Nanobody variants against a bacterial metal-dependent transcriptional regulator

The starting design is a 116-residue nanobody that sits against a largely helical face of its target, a bacterial metal-dependent transcriptional regulator. Nothing here is measured: structures and binding effects alike are computational predictions.

Target sequence: MVENRLSSGLEDYLECIYNNIQNKGSVKAIDISRELNVSRASVTDALKRLASKGYISYERYGKINLLDTGIEKSQTVIEKHQILTTFFEKILKLSKKEATENACRIEHVITENAFTQLKRFLND

Starting nanobody: QLQLVESGGGLVQAGGSLRLSCTASGSADEMGWFRQGPGKEREFVAVINLNSGKTYYVDSVKGRFTISRDNAKNTLYLQMNSLKSEDTAVYYCAAFDKDSYRWKYWGKGTRVTVSS

Structure prediction before any mutation:
């Protein structure tokens, strides 16, 4: 069985990298470890996996760069979070806390067609 | 569906060169080469954004490998120079799918063996 998609955990790392690069221009492993509350060893493993899967690259002195594929993947994960949160909060009338929790759980696993239909529903 | 067919693999002496080709049945915005060495997981080697021409390489091949595309032939190339024994692997052509945001399309691979 060939797995060609990122796990939910790896998508969280990619989003963290994206947000730090957008906000600060760069990101370091210690920032990721602190933000995600995970060990430095876990960060190192995740970075190696993201690199091997073609979403980031390493440069000299530990510089982390996003490939275009990494940027595109990060943007869709962030959009899914936002749209799902809106659906749970505004349509299903859940508290912000519960809406956000469910969005975080579902954003990594919702199928692309389901997400597309959800966006269409919310724009009507 | 996008179909990808690799060719150009073979046996080569360390320090030698080889050029891999990948013919695609359609278009994609991003294509690349991955490889899987004996007992290892498949890993990224090189990627090109076919709209911008921007390229990315894994550090271990920078300066030695060059990814390129011949638009007229719809063919992706990997020029591999200064080959090392650690470059021994099955090399896969891949295309990124914009609808699912993953490397979805893969060739069957072409074997490269670098002898010392």
């Amino acid at each position: 069985m060939v797995e060609n998609r990122l796990s939910s955990g790896l998508e969280d790392y990619l989003e963290c990298i994206y947000n730090n690069i957008q906000n600060k221009g760069s990101v370091k492993a210690i920032d990721i470890s602190r933000e995600l509350n995970v060990s430095r060893a876990s960060v190192t493993d995740a970075l190696k996996r993201l690199a091997s899967k073609g979403y980031i690259s390493y440069e000299r002195y530990g510089k982390i760069n996003l490939l275009d594929t990494g940027i595109e993947k990060s943007q869709t994960v962030i959009e899914k979070h936002q749209i799902l949160t809106t659906f749970f909060e505004k349509i299903l009338k859940l508290s912000k806390k519960e809406a956000t929790e469910n969005a975080c759980r579902i954003e990594h696993v919702i199928t692309e067609n389901a997400f597309t239909q959800l966006k269409r529903f919310l724009n009507d | 569906q996008l179909q990808l067919v690799e060719s150009g693999g073979g046996l080569v002496q360390a320090g030698g060169s080889l050029r891999l080709s990948c013919t695609a049945s359609g278009s994609a915005d991003e294509m690349g080469w991955f490889r899987q060495g004996p007992g290892k997981e498949r890993e990224f080697v090189a990627v090109i954004n076919l709209n911008s021409g921007k390229t990315y390489y894994v550090d271990s091949v920078k300066g030695r490998f060059t990814i390129s595309r011949d638009n007229a032939k719809n063919t992706l190339y990997l020029q591999m120079n200064s080959l090392k024994s650690e470059d021994t692997a099955v090399y896969y052509c891949a295309a990124f799918d914009k609808d699912s945001y993953r490397w979805k399309y893969w060739g069957k691979g072409t074997r490269v063996t670098v002898s010392s």

Numbering runs sequentially along each chain and follows no antibody scheme. The binder's Phe44 makes a backbone hydrogen bond with target Ser52, its Phe34 rests on target Lys53, and its Val47 and Tyr56 cover target Leu67. Binder Phe96 and Trp103 both lie against target Tyr55 and Thr69. Along the helix carrying Thr69, target Asp68 pairs with binder Asn49 and Lys54, while target Glu72 meets binder Lys98 and Tyr101.

Every swap is in the binder. Each design is built from, and compared with, the best one so far, called the working design.

1. E30N replaces a glutamate that touches target Thr69 and sits close to the acidic Asp68 and Glu72. Predicted verdict: gain. Asn30 keeps the Thr69 contact, although binder Lys98 loses its salt bridge to target Glu72. Removing a negative charge beside two others probably relieves repulsion. E30N enters the working design.

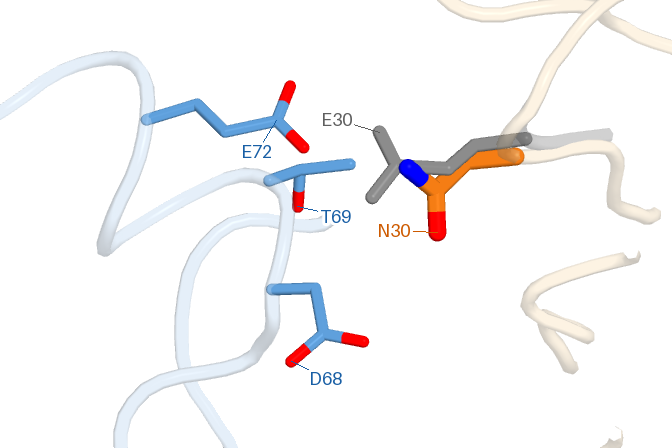
E30N beside target Asp68, Thr69 and Glu72, with the old side chain gray, the new one orange and target residues blue. Throughout, dashed lines are the polar contacts of just the one model drawn; the text goes by what most predictions agree on, which may be fewer bonds.

2. Y101F removes the hydroxyl from a ring lying on target Glu72, Lys73 and Thr76. W103R replaces an indole that covers target Tyr55 and Thr69 and hydrogen-bonds to the backbone of Lys53 and Gly54. The entry lists the predicted effect on binding as strongly unfavorable. No reliable pose emerges, so new contacts cannot be read. Trading an indole for a charge is the more drastic change, but neither swap is isolated. Both are dropped.

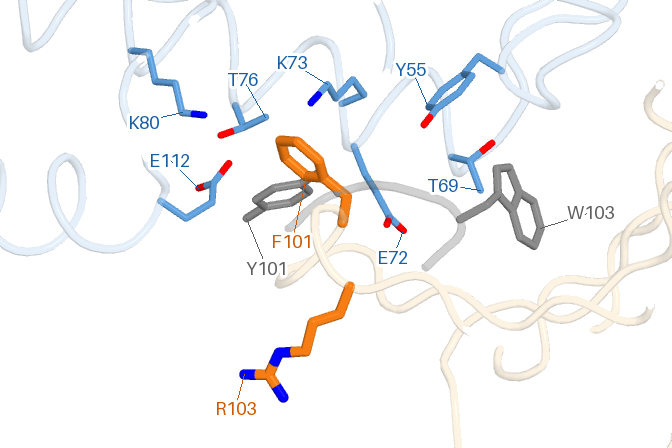
Y101F and W103R laid onto the earlier pose, among target residues including Tyr55, Thr69, Glu72, Lys73 and Thr76.

3. N30I and F96L put aliphatic side chains where asparagine touches target Thr69 and phenylalanine touches Tyr55 and Thr69. When both are applied, predicted binding stays about the same. Ile30 adds contact with target Asp68, Leu96 keeps only Thr69, and binder Ser100 gains a backbone hydrogen bond to target Lys73. Small gains and losses may cancel. The working design stands.

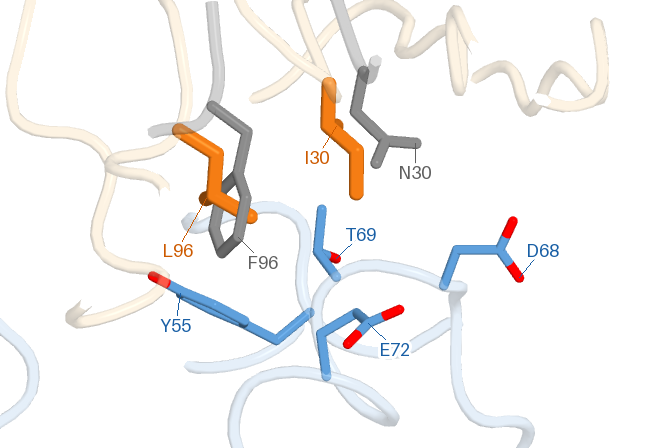
N30I and F96L with target Tyr55, Asp68, Thr69 and Glu72.

4. N49L replaces an amide hydrogen-bonded to target Asp68, and F96T replaces the ring on target Tyr55 and Thr69. Scored together, their predicted verdict is a large loss. The model cannot place the binder with confidence. Leucine cannot supply that hydrogen bond and threonine offers little nonpolar surface, so either could be responsible. Neither is kept.

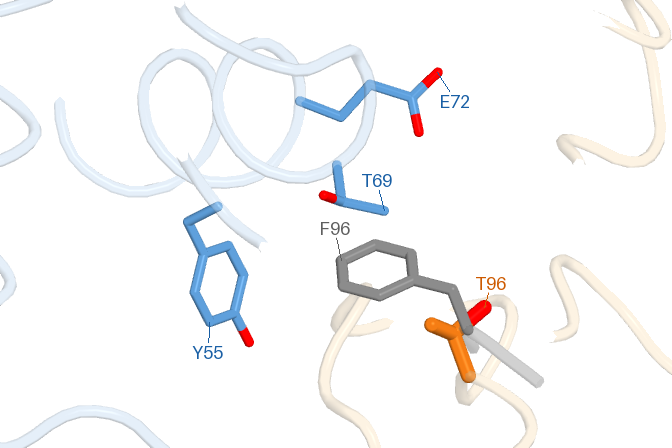
F96T with target Tyr55, Thr69 and Glu72.

5. Y101N shortens the residue on target Glu72, Lys73 and Thr76, while W103R again removes the indole from target Tyr55 and Thr69. This entry shows a strongly unfavorable computed effect. The pose is again uncertain. Arg103 is shared with design 2, which casts suspicion on it without separating it from the swaps at 101. The pair is set aside.

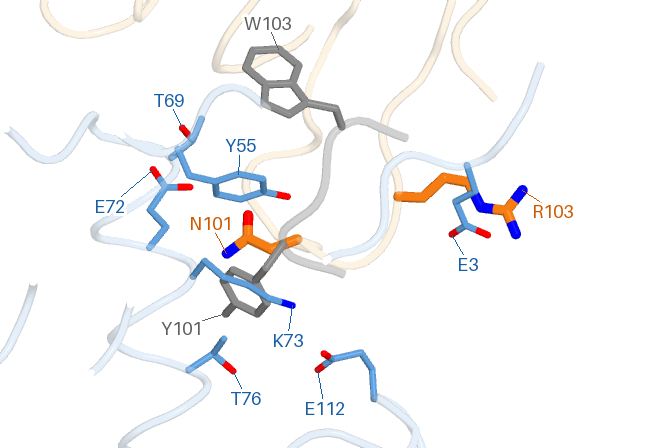
Y101N and W103R laid onto the earlier pose, among target residues including Tyr55, Thr69, Glu72, Lys73 and Thr76.

6. D29R and D99N replace two aspartates, the first with no steady target contact and the second only grazing target Glu112. With these applied, binding is expected to strengthen. Arg29 forms a salt bridge with target Glu72, Asn99 stays marginal, and binder Tyr56 picks up target Ser57. The new charge pair on the acidic helix is the likeliest contributor, though this design alone cannot show it. Both swaps join E30N in the working design.

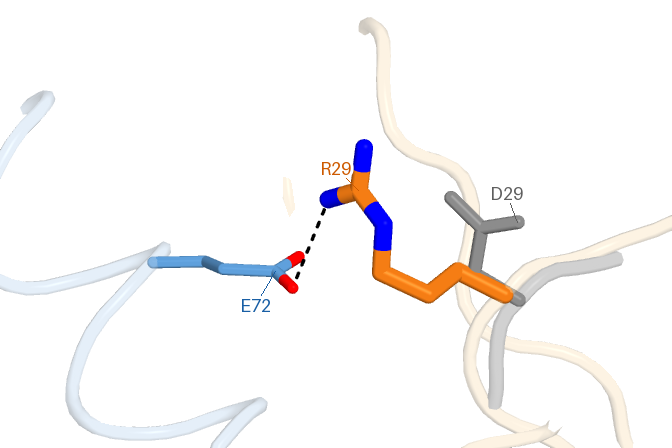
D29R with target Glu72.

7. F96H puts an imidazole in place of the phenyl ring on target Tyr55 and Thr69. Computed verdict: large loss. His96 keeps Thr69 and hydrogen-bonds to target Glu72, but leaves Tyr55, and the salt bridge from binder Lys54 to target Asp68 disappears. The site appears to prefer a nonpolar occupant, and the new hydrogen bond may not repay the cost of stripping water from histidine. Phe96 stays.

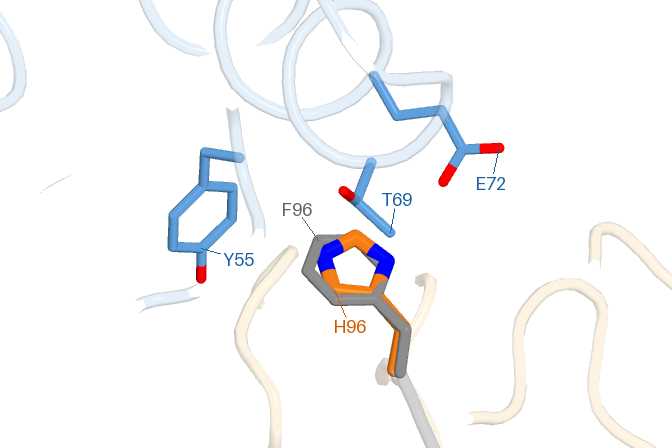
F96H with target Tyr55, Thr69 and Glu72.

8. R29L replaces the arginine paired with target Glu72, and Y56L replaces the ring spanning target Ser57 and Leu67. The entry for the pair reads unfavorable for predicted binding. Leu29 hardly reaches Glu72, and Leu56 holds only Leu67. The missing salt bridge, the smaller footprint or both probably outweigh a new backbone hydrogen bond from binder Tyr101 to target Tyr55. Neither swap carries forward.

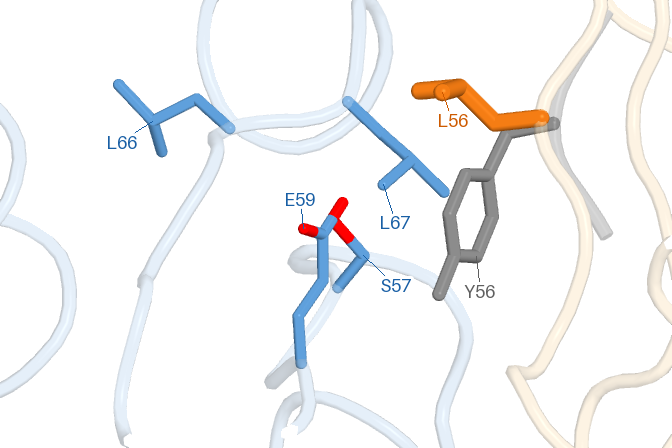
Y56L with target Ser57, Glu59, Leu66 and Leu67.

9. R29K changes the cation facing target Glu72, and Y101Q changes the tyrosine along target Glu72, Lys73 and Thr76. When these are applied, modelled binding should persist roughly unchanged. Lys29 keeps the salt bridge. Gln101 touches the same helix residues, hydrogen-bonds to the backbone of target Lys73, and bonds through its own backbone to target Tyr55. Each seems able to do its predecessor's job, and the working design stays as it is.

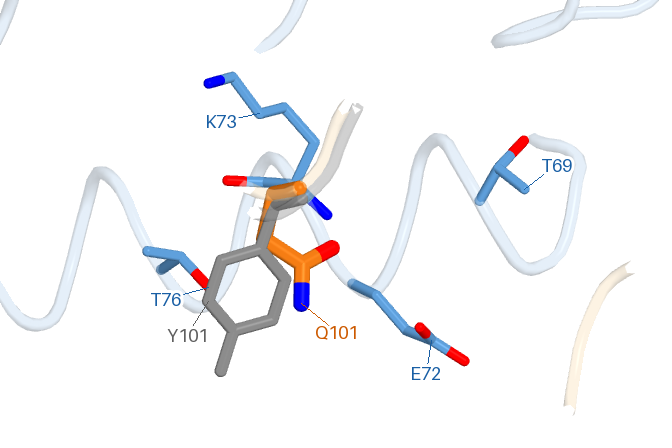
Y101Q with target Thr69, Glu72, Lys73 and Thr76.

10. N99D restores the starting aspartate where asparagine just brushes target Glu112. Scored alone, its predicted verdict is neutral. Asp99 is equally peripheral. Since undoing this half of design 6 makes little difference, that gain most likely comes from Arg29. The working design retains Asn99.

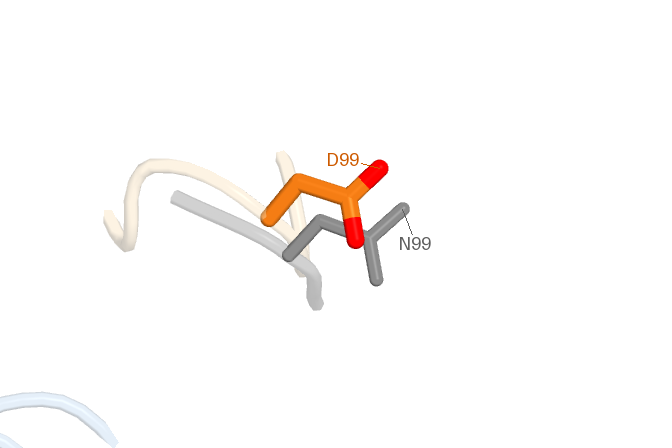
N99D, with no target residue near enough to draw.

11. Y101L puts a branched aliphatic side chain in place of the ring on target Glu72, Lys73 and Thr76. Its entry lists the computed effect on binding as unfavorable. Leu101 touches the same residues and adds a backbone hydrogen bond to target Tyr55, so the contacts do not explain the result. Possibly this polar stretch suits the longer reach and polar tips of tyrosine and glutamine. Tyr101 stays.

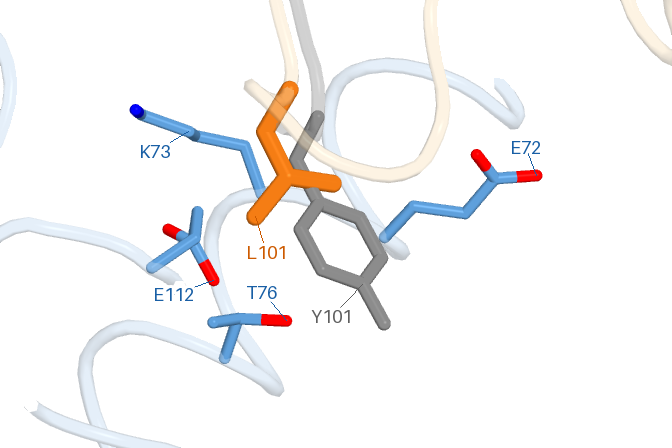
Y101L with target Glu72, Lys73, Thr76 and Glu112.

12. F96R and N99K introduce positive charges, replacing the ring against target Tyr55 and Thr69 and the amide skimming target Glu112. With both applied, binding is predicted to weaken sharply. There is no dependable pose to inspect. Position 99 has looked indifferent and position 96 sensitive to polarity, so Arg96 is the stronger suspect. Both are discarded.

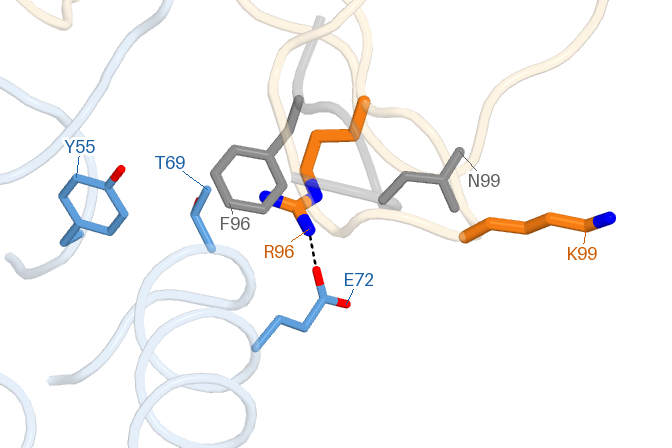
F96R and N99K with target Tyr55, Thr69 and Glu72.

13. N30Y enlarges an asparagine that touches target Thr69 and by now hydrogen-bonds to Glu72. R102D reverses the charge of an arginine that pairs with target Glu3 and lies against target Arg5. Predicted verdict: gain. Tyr30 keeps the hydrogen bond and spreads across target Asp68, Thr69 and Glu72. Asp102 still touches Arg5, hydrogen-bonds to target Tyr55 and forms a salt bridge with target Lys73. Binder Asn49 loses its bond to Asp68. Broader packing and better matched charges may both help, in unknown shares. Both swaps enter the working design.

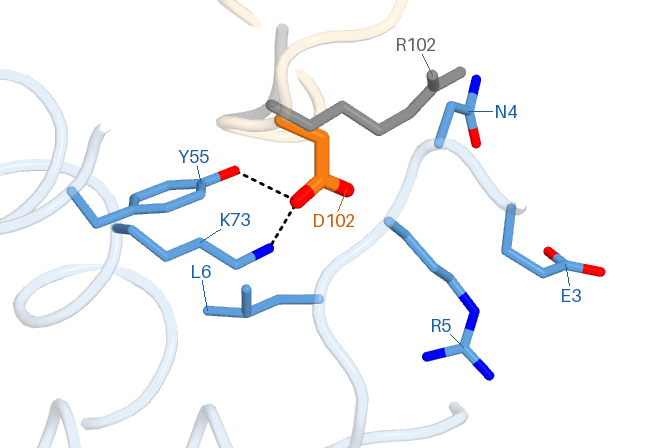
R102D with target Glu3, Asn4, Arg5, Leu6, Tyr55 and Lys73.

14. N49D changes an amide now only lightly touching target Asp68, and Y101E changes the ring on target Glu72, Lys73 and Thr76. The entry gives their predicted effect as strongly unfavorable. Asp49 sits near Asp68, and Glu101, though still lying along the helix, brings its charge close to Glu72. Repulsion at one or both sites is the likely cause. The working design is unchanged.

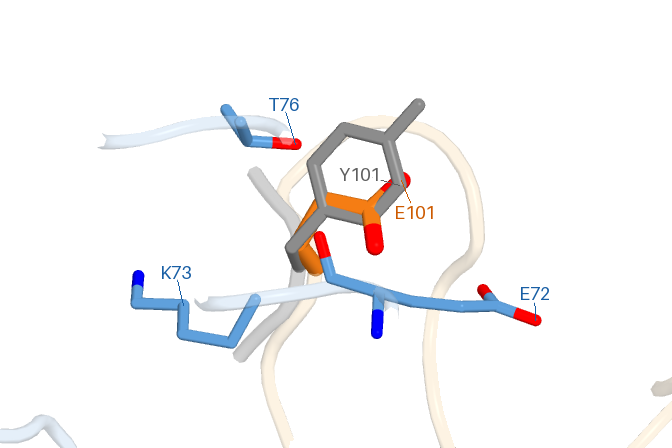
Y101E with target Glu72, Lys73 and Thr76.

15. R29D reverses the charge paired with target Glu72, and Y30G removes the side chain across target Asp68, Thr69 and Glu72. When they are applied, the modelled hold on the target should weaken. Neither new residue makes a lasting contact. Binder Asn49 regains its bond to Asp68, but that apparently cannot make up for the lost salt bridge and ring. Arg29 and Tyr30 remain.

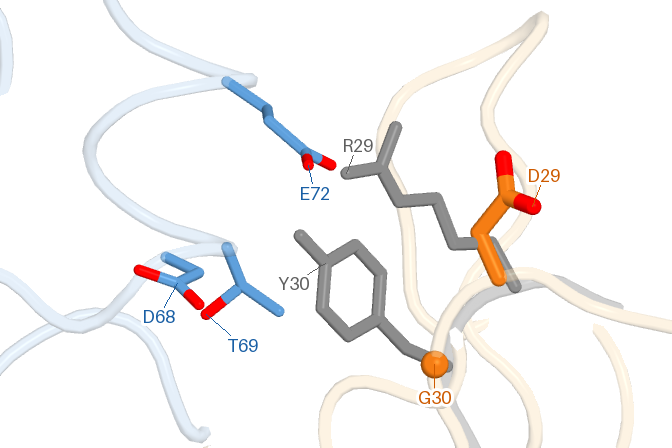
Y30G and R29D with target Asp68, Thr69 and Glu72.

16. F96I replaces the ring on target Tyr55 and Thr69, and K104N replaces a lysine that scarcely reaches target Asn4. Scored as a pair, their computed verdict is neutral. Ile96 touches only Thr69, Asn104 stays at the fringe, and some hydrogen bonds elsewhere lapse. As in design 3, a sizeable hydrophobic residue at 96 seems sufficient even without the Tyr55 contact. The swaps are not adopted.

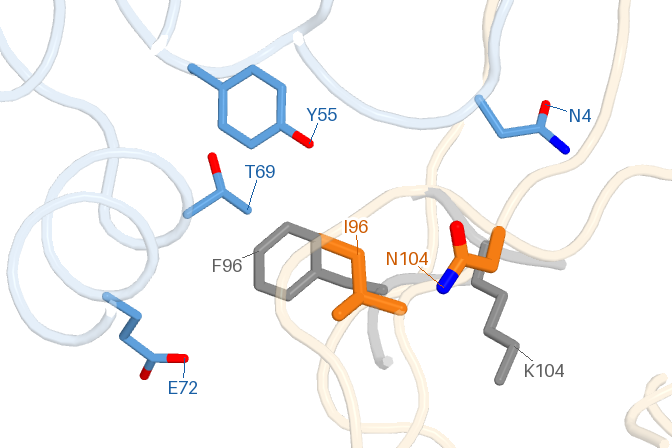
F96I and K104N with target Asn4, Tyr55, Thr69 and Glu72.

17. Y30G again takes the ring off target Asp68, Thr69 and Glu72, now with D97N, at an aspartate that has no stable target partner. The entry lists a strongly unfavorable prediction. Neither new residue engages the target. Binder Lys54 loses target Asp68, binder Tyr56 loses target Ser57, and binder Phe96 loses target Tyr55. Such scattered losses suggest that the binder shifts. Asp97 might help shape its loop, but its role is not isolated. Neither swap is kept.

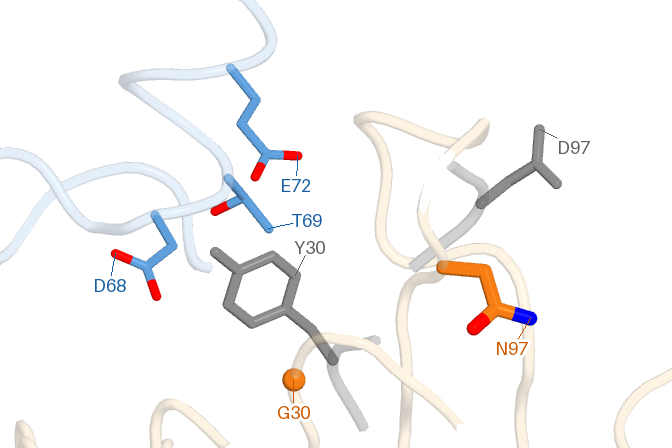
Y30G and D97N with target Asp68, Thr69 and Glu72.

18. Y30D and F96R put charges in place of two rings, one on target Asp68, Thr69 and Glu72 and the other on target Tyr55 and Thr69. With these applied, binding is expected to weaken greatly. No trustworthy pose results. An acid beside the acidic helix and a charge at the nonpolar site are both plausible causes. The working design stands.

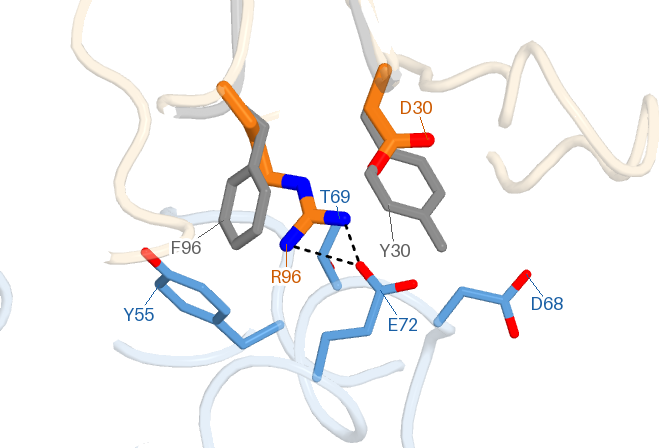
F96R and Y30D with target Tyr55, Asp68, Thr69 and Glu72.

The best overall is design 13, which differs from the start by D29R, E30Y, D99N and R102D. Its predicted binding ranks far above that of the starting design, and its interface is modelled with confidence.

Final nanobody: QLQLVESGGGLVQAGGSLRLSCTASGSARYMGWFRQGPGKEREFVAVINLNSGKTYYVDSVKGRFTISRDNAKNTLYLQMNSLKSEDTAVYYCAAFDKNSYDWKYWGKGTRVTVSS

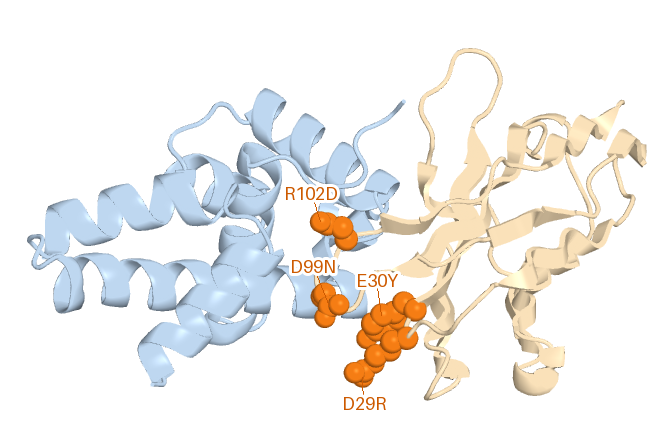
The whole final complex, with the target pale blue, the binder pale orange and side chains that differ from the start as orange spheres.

The predictions favor a hydrophobic center over target Tyr55 and Thr69, supplied by binder Phe96 and Trp103. Leucine and isoleucine appear tolerable at 96, though each is seen only alongside another swap. Binder Phe34, Phe44 and Tyr56 extend the interface over target Ser52, Lys53 and Leu67, and binder Lys54 pairs with target Asp68. Of these four binder residues, only Tyr56 is varied.

Along the target's acidic helix, the predictions favor arginine or lysine at binder position 29 to meet Glu72, tyrosine at 30 to cover the surface, and an uncharged, polar-tipped tyrosine or glutamine at 101. Near the basic target Arg5 and Lys73, aspartate at binder position 102 fits, though its benefit is seen only together with Tyr30. Asparagine and aspartate serve about equally at 99.

They disfavor acids at binder positions 29, 30, 49 and 101, glycine at 30, leucine at 101, polar or charged residues at 96, and arginine at 103, with several of these judgments resting on paired swaps.